# Fitting a helical minibinder to a molybdopterin synthase sulfur carrier subunit

The site on this target, the molybdopterin synthase sulfur carrier subunit from Planctomycetota, poses a problem of mixed chemistry. Nonpolar side chains lie across its strands and loops, interspersed with charges and exposed backbone. A helical binder has to cover the greasy parts without stranding polar groups away from water. All structures and outcomes here are computed, not measured, and real binding may differ.

Target sequence: MQHLSDADRRRGRQTHLAPRPVPRAGLRPHARTGRPPQETHSRSGIIMIFHVRLFARARDLGGADHAALDLPNGATVADMRRRLVALHPQLADLAGKCAVAVDAEFADDNRVLTEGAEIALLPPVSGG

Starting 70-residue binder: MSEEEMMEKIKEILYKYKDEFGLSEEDIEEYAEIIFEFFREIMGKGMDDEEKLESMVKRLLEEWKKKLKQ

Predicted structure:
Amino acid sequence: MQHLSDADRRRGRQTHLAPRPVPRAGLRPHARTGRPPQETHSRSGIIMIFHVRLFARARDLGGADHAALDLPNGATVADMRRRLVALHPQLADLAGKCAVAVDAEFADDNRVLTEGAEIALLPPVSGG
Amino acid sequence: MSEEEMMEKIKEILYKYKDEFGLSEEDIEEYAEIIFEFFREIMGKGMDDEEKLESMVKRLLEEWKKKLKQ
């Protein structure tokens, strides 16, 4: 019985959330060149959402098999570790010990993350 | 390669590097499970290239060793 996993796995990024079309009969009497809603983003301020797959003890401590992290454009794996700990303090002792894979390749902390990257966090066992 | 063959190959590789990375028998069993899950979840059913599999496992051991030293 699988009612919840309906395919929001592919999401189109939405640039607007206007809920519904506007009725037409109500023209604004006075907006002289009405300005469209402001949807401009500065590229230097763009925040992207990255999803990190959590394995083994990281999954247990994180309470889920993935974490969603907001990171600025140009963030590195090191930035990702810091943000992960900021949002999930229970991972503070583990996150720095984990190996990180980006797009199925193990990456050092200087690797720059690009939009849509597939990220996995793999902890060492026990004596860490 | 089948899942059983993949698991067996992963353990074989871990054993090859056992002394270099100071792995106990328990470490090998636990790491094999993590590595196997990673390959199933991220890389699909398995890896046909044994040389590439070995290089990836060795790289992972190196990353863990580096991070644990910090």

The binder engages through its second and third helices. Each mutant is made from, and compared with, the working design, meaning the best so far.

## E30→F/Y31→F/K67→P

This mutant is predicted to impair binding severely. Originally, binder E30 and Y31 in helix 2 rest against target V125, with Y31 also touching P124 and hydrogen-bonding to the V125 backbone. Binder K67 in helix 3 pairs with target D109. Phenylalanine lacks tyrosine's hydroxyl and proline disrupts helices, but the mutant cannot be placed reliably, so its contacts offer no explanation.

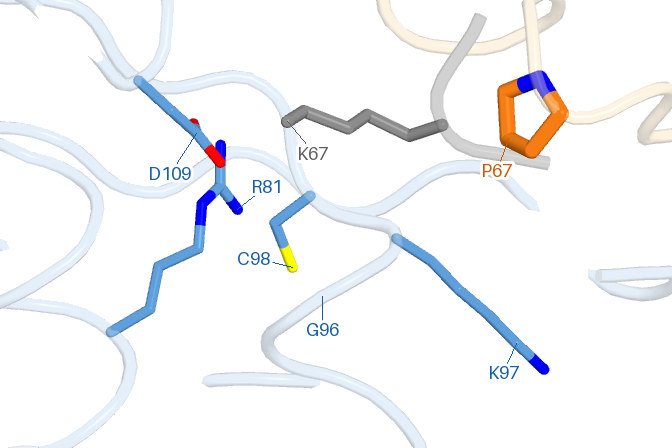
K67→P, overlaid on the earlier pose near target R81, K97 and D109, with the old side chain gray, the new one orange and target residues blue. The close-ups each come from a single predicted structure, whose polar contacts are dashed; the discussion ignores those that don't recur across predictions.

## E41→Y/M56→F/L60→W

The calculation strongly disfavors these three aromatics. Binder position 41 gives up its salt bridge to target R53. In helix 3, F56 and W60 still meet target F106, but binder F38 loses that ring, and binder R59 and W64 lose their hydrogen bonds to the target backbone. The added bulk may push the helix out of position.

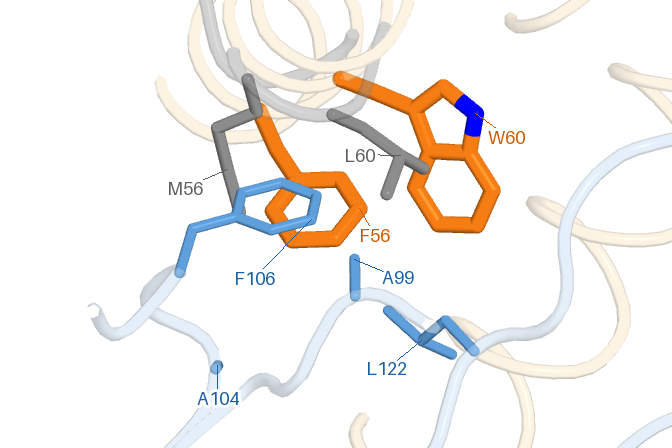
L60→W and M56→F near target F106 and L122.

## Y31→P/E63→K

This pair is inferior by the score. Binder K63 gains a salt bridge to target D108 and a contact with F106, where glutamate hardly reached the surface. Binder P31 keeps target V125 but loses P124 and the hydrogen bond. Those losses, or proline's strain on helix 2, plausibly outweigh the new charge pair.

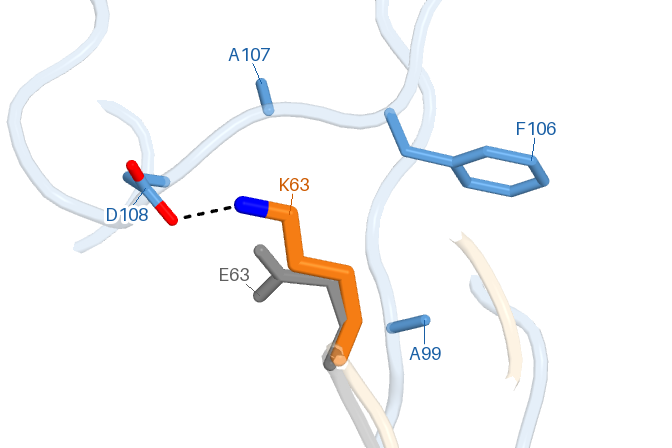
E63→K near target F106 and D108.

## M43→L/E63→Q

Predicted binding is essentially unchanged. Binder L43, in helix 2, settles against target A104, which methionine only grazed, while Q63 remains as peripheral as glutamate. The starting sequence stays the working design.

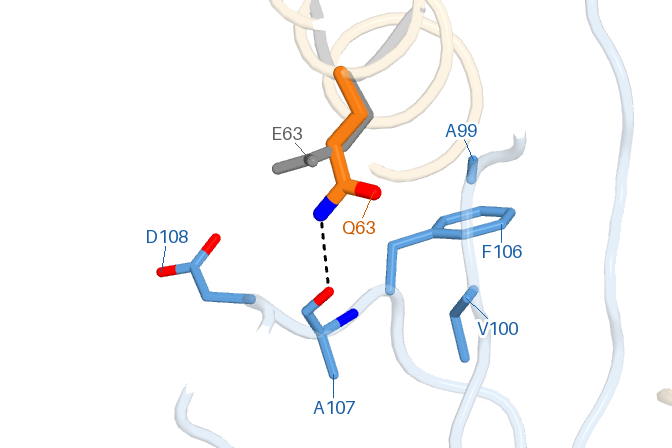
E63→Q near target A99, F106 and D108, with the old binder overlaid on the new pose.

## E37→V/R59→L/K67→Y

This mutant is expected to be a much weaker binder. Binder V37 still touches target F55 but cannot form glutamate's salt bridge to target R59. The binder's own R59 lay against target F106 and hydrogen-bonded to its backbone, whereas leucine makes no lasting contact. Binder Y67 keeps target K97 but loses D109. Stripping several polar links together probably accounts for the cost.

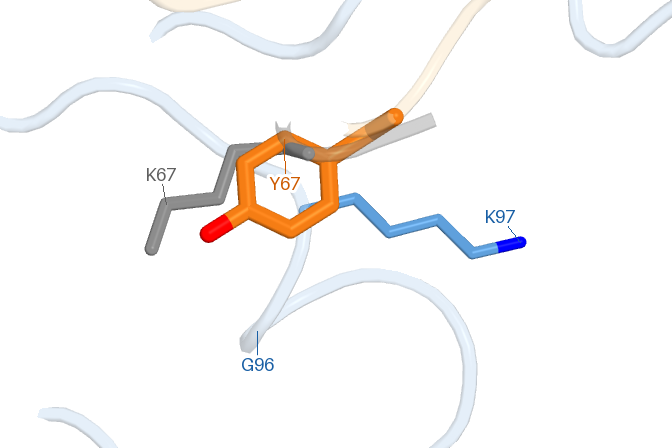
K67→Y near target G96 and K97, with the old binder overlaid on the new pose.

## F38→A/E41→K/K67→F

By the score, this combination is far inferior. Binder F38, in helix 2, spans target F55, A101, F106, A120 and L122; alanine retains only F55 and L122. Binder K41 puts a positive charge beside target R53, replacing a salt bridge, and F67 lies against target G96 and K97 without the D109 pairing. A hollowed core and charge repulsion are both likely contributors.

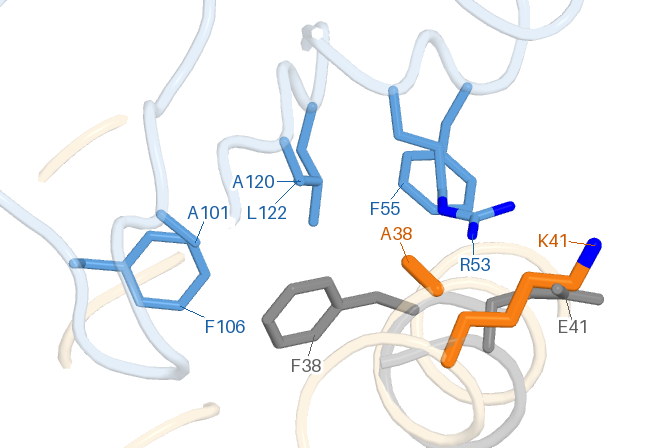
F38→A and E41→K among target R53, F55, F106 and L122.

## M56→L/K67→N

The calculation is indifferent to this pair. Binder L56 touches target F106 as methionine did. Binder N67 surrenders the salt bridge to target D109, but removes a positive charge near R81 and hydrogen-bonds to the C98 backbone. These effects may roughly cancel, and neither substitution is kept.

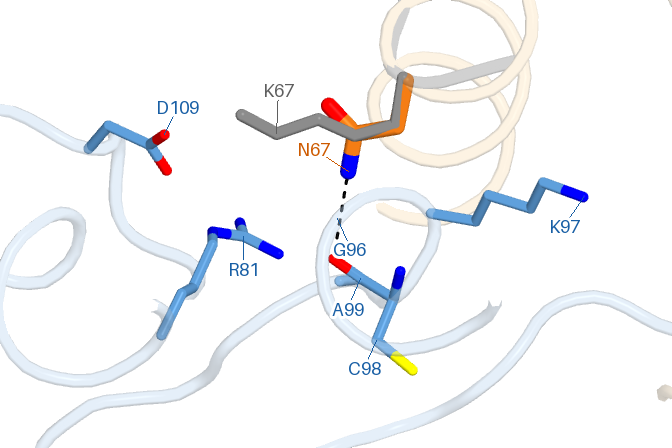
K67→N near target R81, C98 and D109.

## F36→L/K67→N

This pair is predicted to improve binding and becomes the working design. Binder N67 again touches target K97 and bonds to the C98 backbone. Position 36, in helix 2, has no persistent target contact before or after. Elsewhere, binder I34 and L60 gain target L122, while M56 slips off F106. Since N67 also appeared in the preceding neutral mutant, it cannot take sole credit; L36 may adjust how the helices fit together.

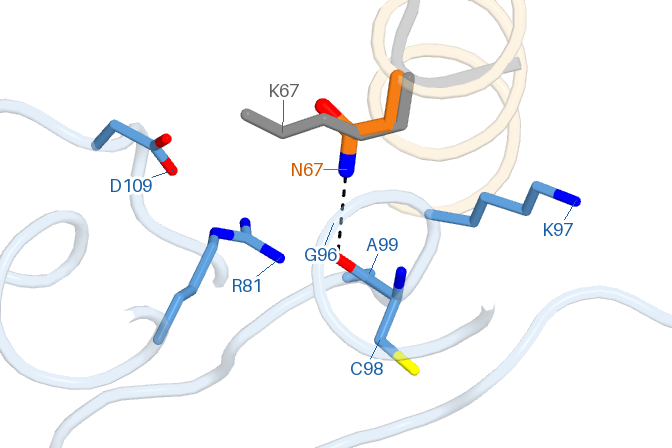
K67→N beside target K97 and C98.

## M56→Q/N67→S

A large loss of binding is predicted. Binder Q56 brings a polar amide against target F106, which methionine now only brushes. The shorter S67 hydrogen-bonds to the backbone of target K97 instead of C98, and binder I42 loses target E118. These modest shifts do not fully explain so large a drop.

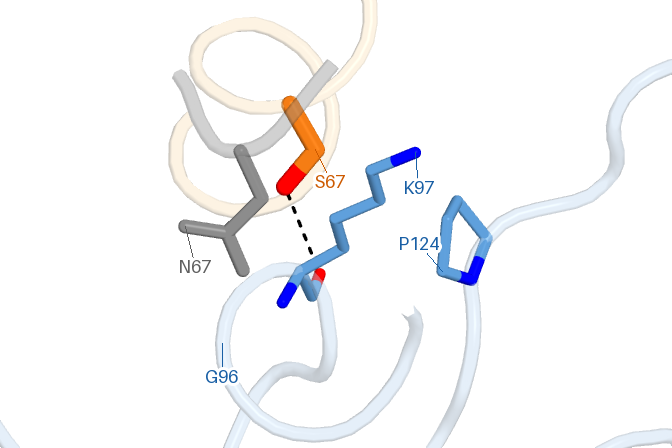
N67→S near target G96, K97 and P124, with the old binder overlaid on the new pose.

## E41→Y/E63→I

This mutant is about level by the score and is not adopted. Binder Y41 trades its salt bridge for packing against target R53, F55 and A120, while binder E37 takes over the pairing with R53. Binder I63 gains target A99 and F106. However, binder I34, F38 and I42 each lose a nonpolar contact, suggesting that packing is merely redistributed.

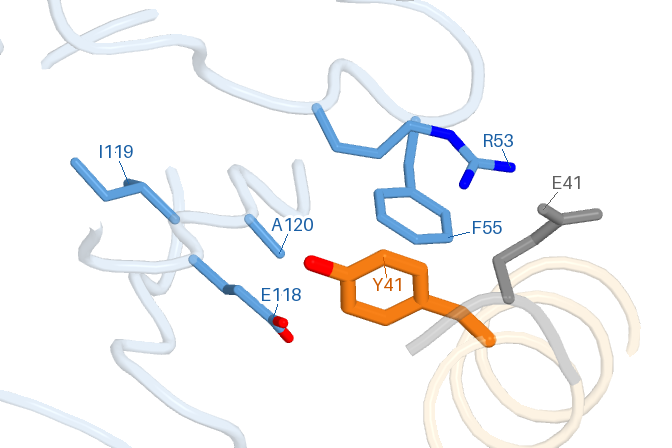
E41→Y near target R53, F55 and A120.

## Y31→L/E41→W

The calculation disfavors this pair. Binder L31, like the earlier proline, loses target P124 and the hydrogen bond to V125. Binder W41 spreads over target R53, F55, E118 and A120 without glutamate's salt bridge, apparently displacing binder I42 from the last three. New polar links, from binder E30 to target S126 and binder K45 to target E118, seem insufficient compensation.

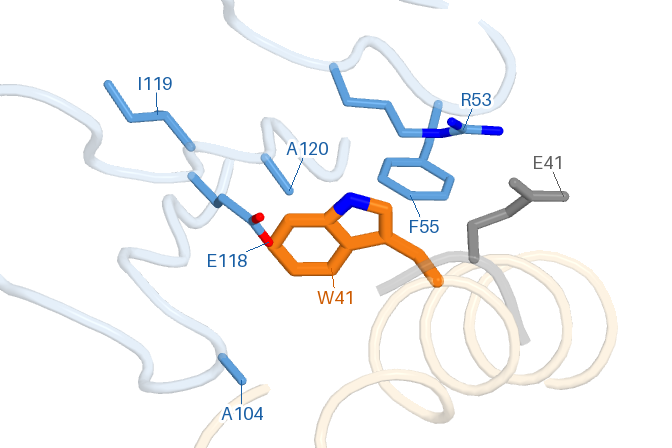
E41→W near target R53, F55, E118 and A120.

## I42→M/S55→R/L60→A

This mutant is expected to be a stronger binder, and all three substitutions enter the working design. Binder M42 keeps isoleucine's contacts with target F55, E118 and A120, exchanging A104 for R53; its flexible, unbranched chain may suit these strands. Binder A60 retains target F106 but releases L122, and binder E63 now meets target A99, perhaps because helix 3 sits closer. Binder position 55 stays off the interface. No substitution's share can be separated.

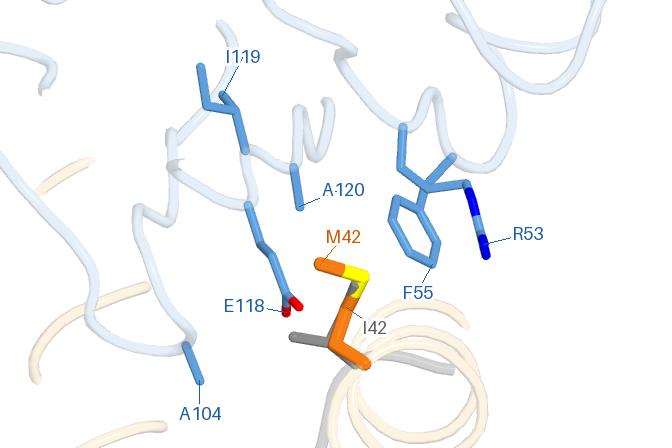
I42→M near target R53, F55, E118 and A120.

## E30→M/E37→D/L68→M

No appreciable change in binding is predicted, and the working design stands. Binder M30 still touches target V125, and the shorter D37 preserves both the target F55 contact and the salt bridge to target R59. Binder M68, late in helix 3, keeps target P124 but loses K97. These edges appear tolerant.

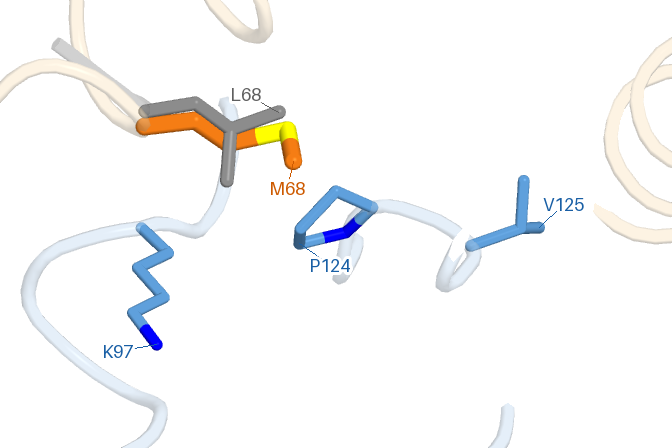
L68→M near target K97, P124 and V125.

## D27→G/I34→A/N67→L

These substitutions are strongly disfavored by the calculation. In helix 2, binder G27 largely lets go of target V125, and A34 loses isoleucine's hold on target A56 and L122. Binder L67 touches target R81, K97 and C98, but its side chain cannot hydrogen-bond. Lost packing, the lost bond and glycine's poor helix propensity could all contribute.

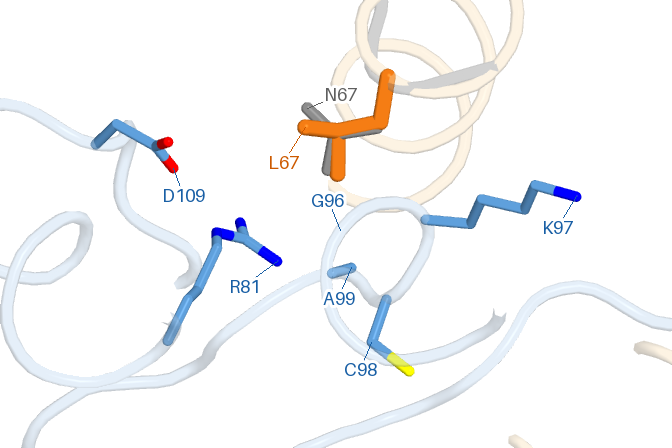
N67→L near target R81, K97 and C98.

## E30→G/E63→L

The score scarcely separates this mutant from the working design, which is retained. Binder G30 nearly loses target V125. Binder L63 extends the target A99 contact to F106 and A107, but binder R59 loses its hydrogen bond to the F106 backbone, possibly offsetting that gain.

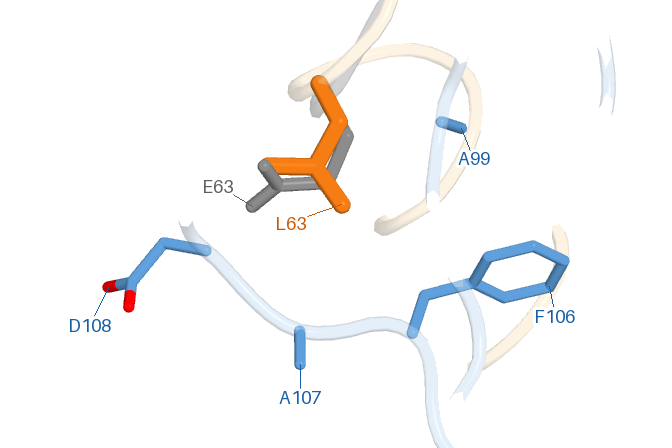
E63→L near target A99, F106 and A107.

## M56→L/E63→L

This mutant is expected to bind about equally well and is not kept. Binder L56 meets target E105 where methionine skimmed A104 and F106, and L63 covers target A99 and F106 through D108. Binder R59 again loses its backbone bond, this time pairing with target D108. Extra contact along this loop brings no evident net benefit.

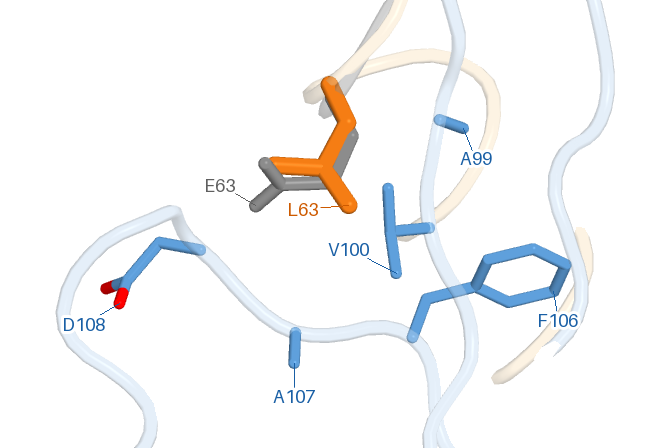
E63→L near target A99, F106, A107 and D108.

## E26→R/M47→Q/M56→L

The calculation neither favors nor disfavors this set, so it is left aside. Binder positions 26, in helix 2, and 47, in a loop, make no sustained target contact in either form. Binder L56 only skims target A104 to F106, much like methionine, consistent with the flat outcome.

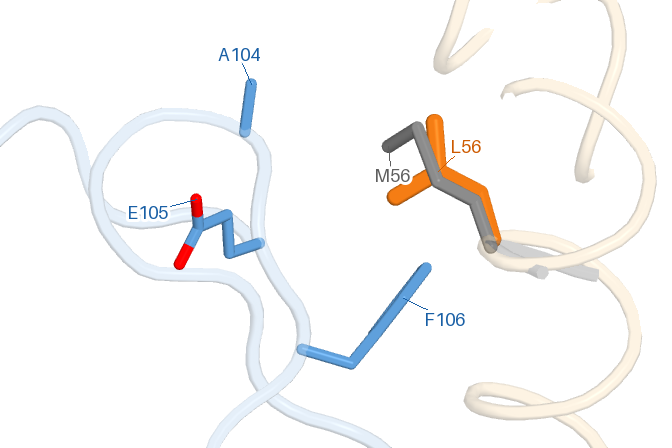
M56→L near target A104, E105 and F106.

## The resulting design

The best design carries F36→L/I42→M/S55→R/L60→A/K67→N. It is far superior to the start by the score, and its interface is modelled with confidence.

Final sequence: MSEEEMMEKIKEILYKYKDEFGLSEEDIEEYAEIILEFFREMMGKGMDDEEKLERMVKRALEEWKKNLKQ

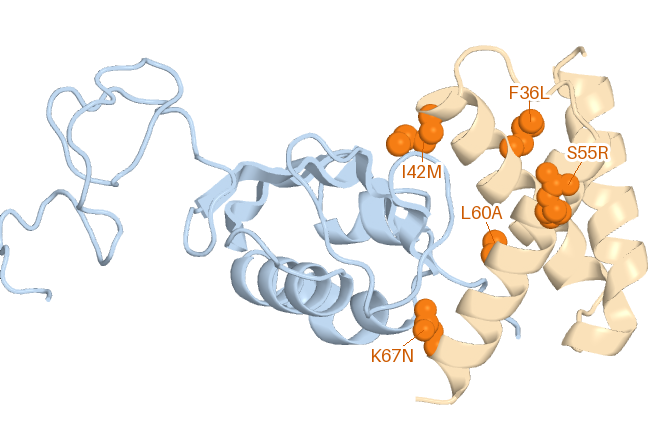
The final complex, target pale blue and binder pale orange, with side chains that differ from the start as orange spheres.

## What this target wants

Because substitutions always came in groups, these preferences are inferences. The predictions favor a nonpolar core, with binder F38 covering target F55, F106 and L122, supported by I34 and a flexible M42. Binder Y31 and W64 combine aromatic packing at target P124 with hydrogen bonds to the V125 and L122 backbones, although W64 was never varied.

Around that core, they favor an acid at binder 37 facing target R59, binder R59 against target F106, a small residue at binder 60, and asparagine at binder 67 reaching the target C98 backbone. Glutamate at binder 41 suits target R53, though tyrosine can be accommodated. Binder positions 30, 63 and 68 allow some variation.

The predictions argue against shrinking binder 34 or 38, replacing Y31, putting proline in the helices, crowding target F106 with aromatics at binder 56 and 60, or facing target R53 with a positive charge. Every mutant with a hydrophobic residue or serine at binder 67 also fares poorly in the calculation.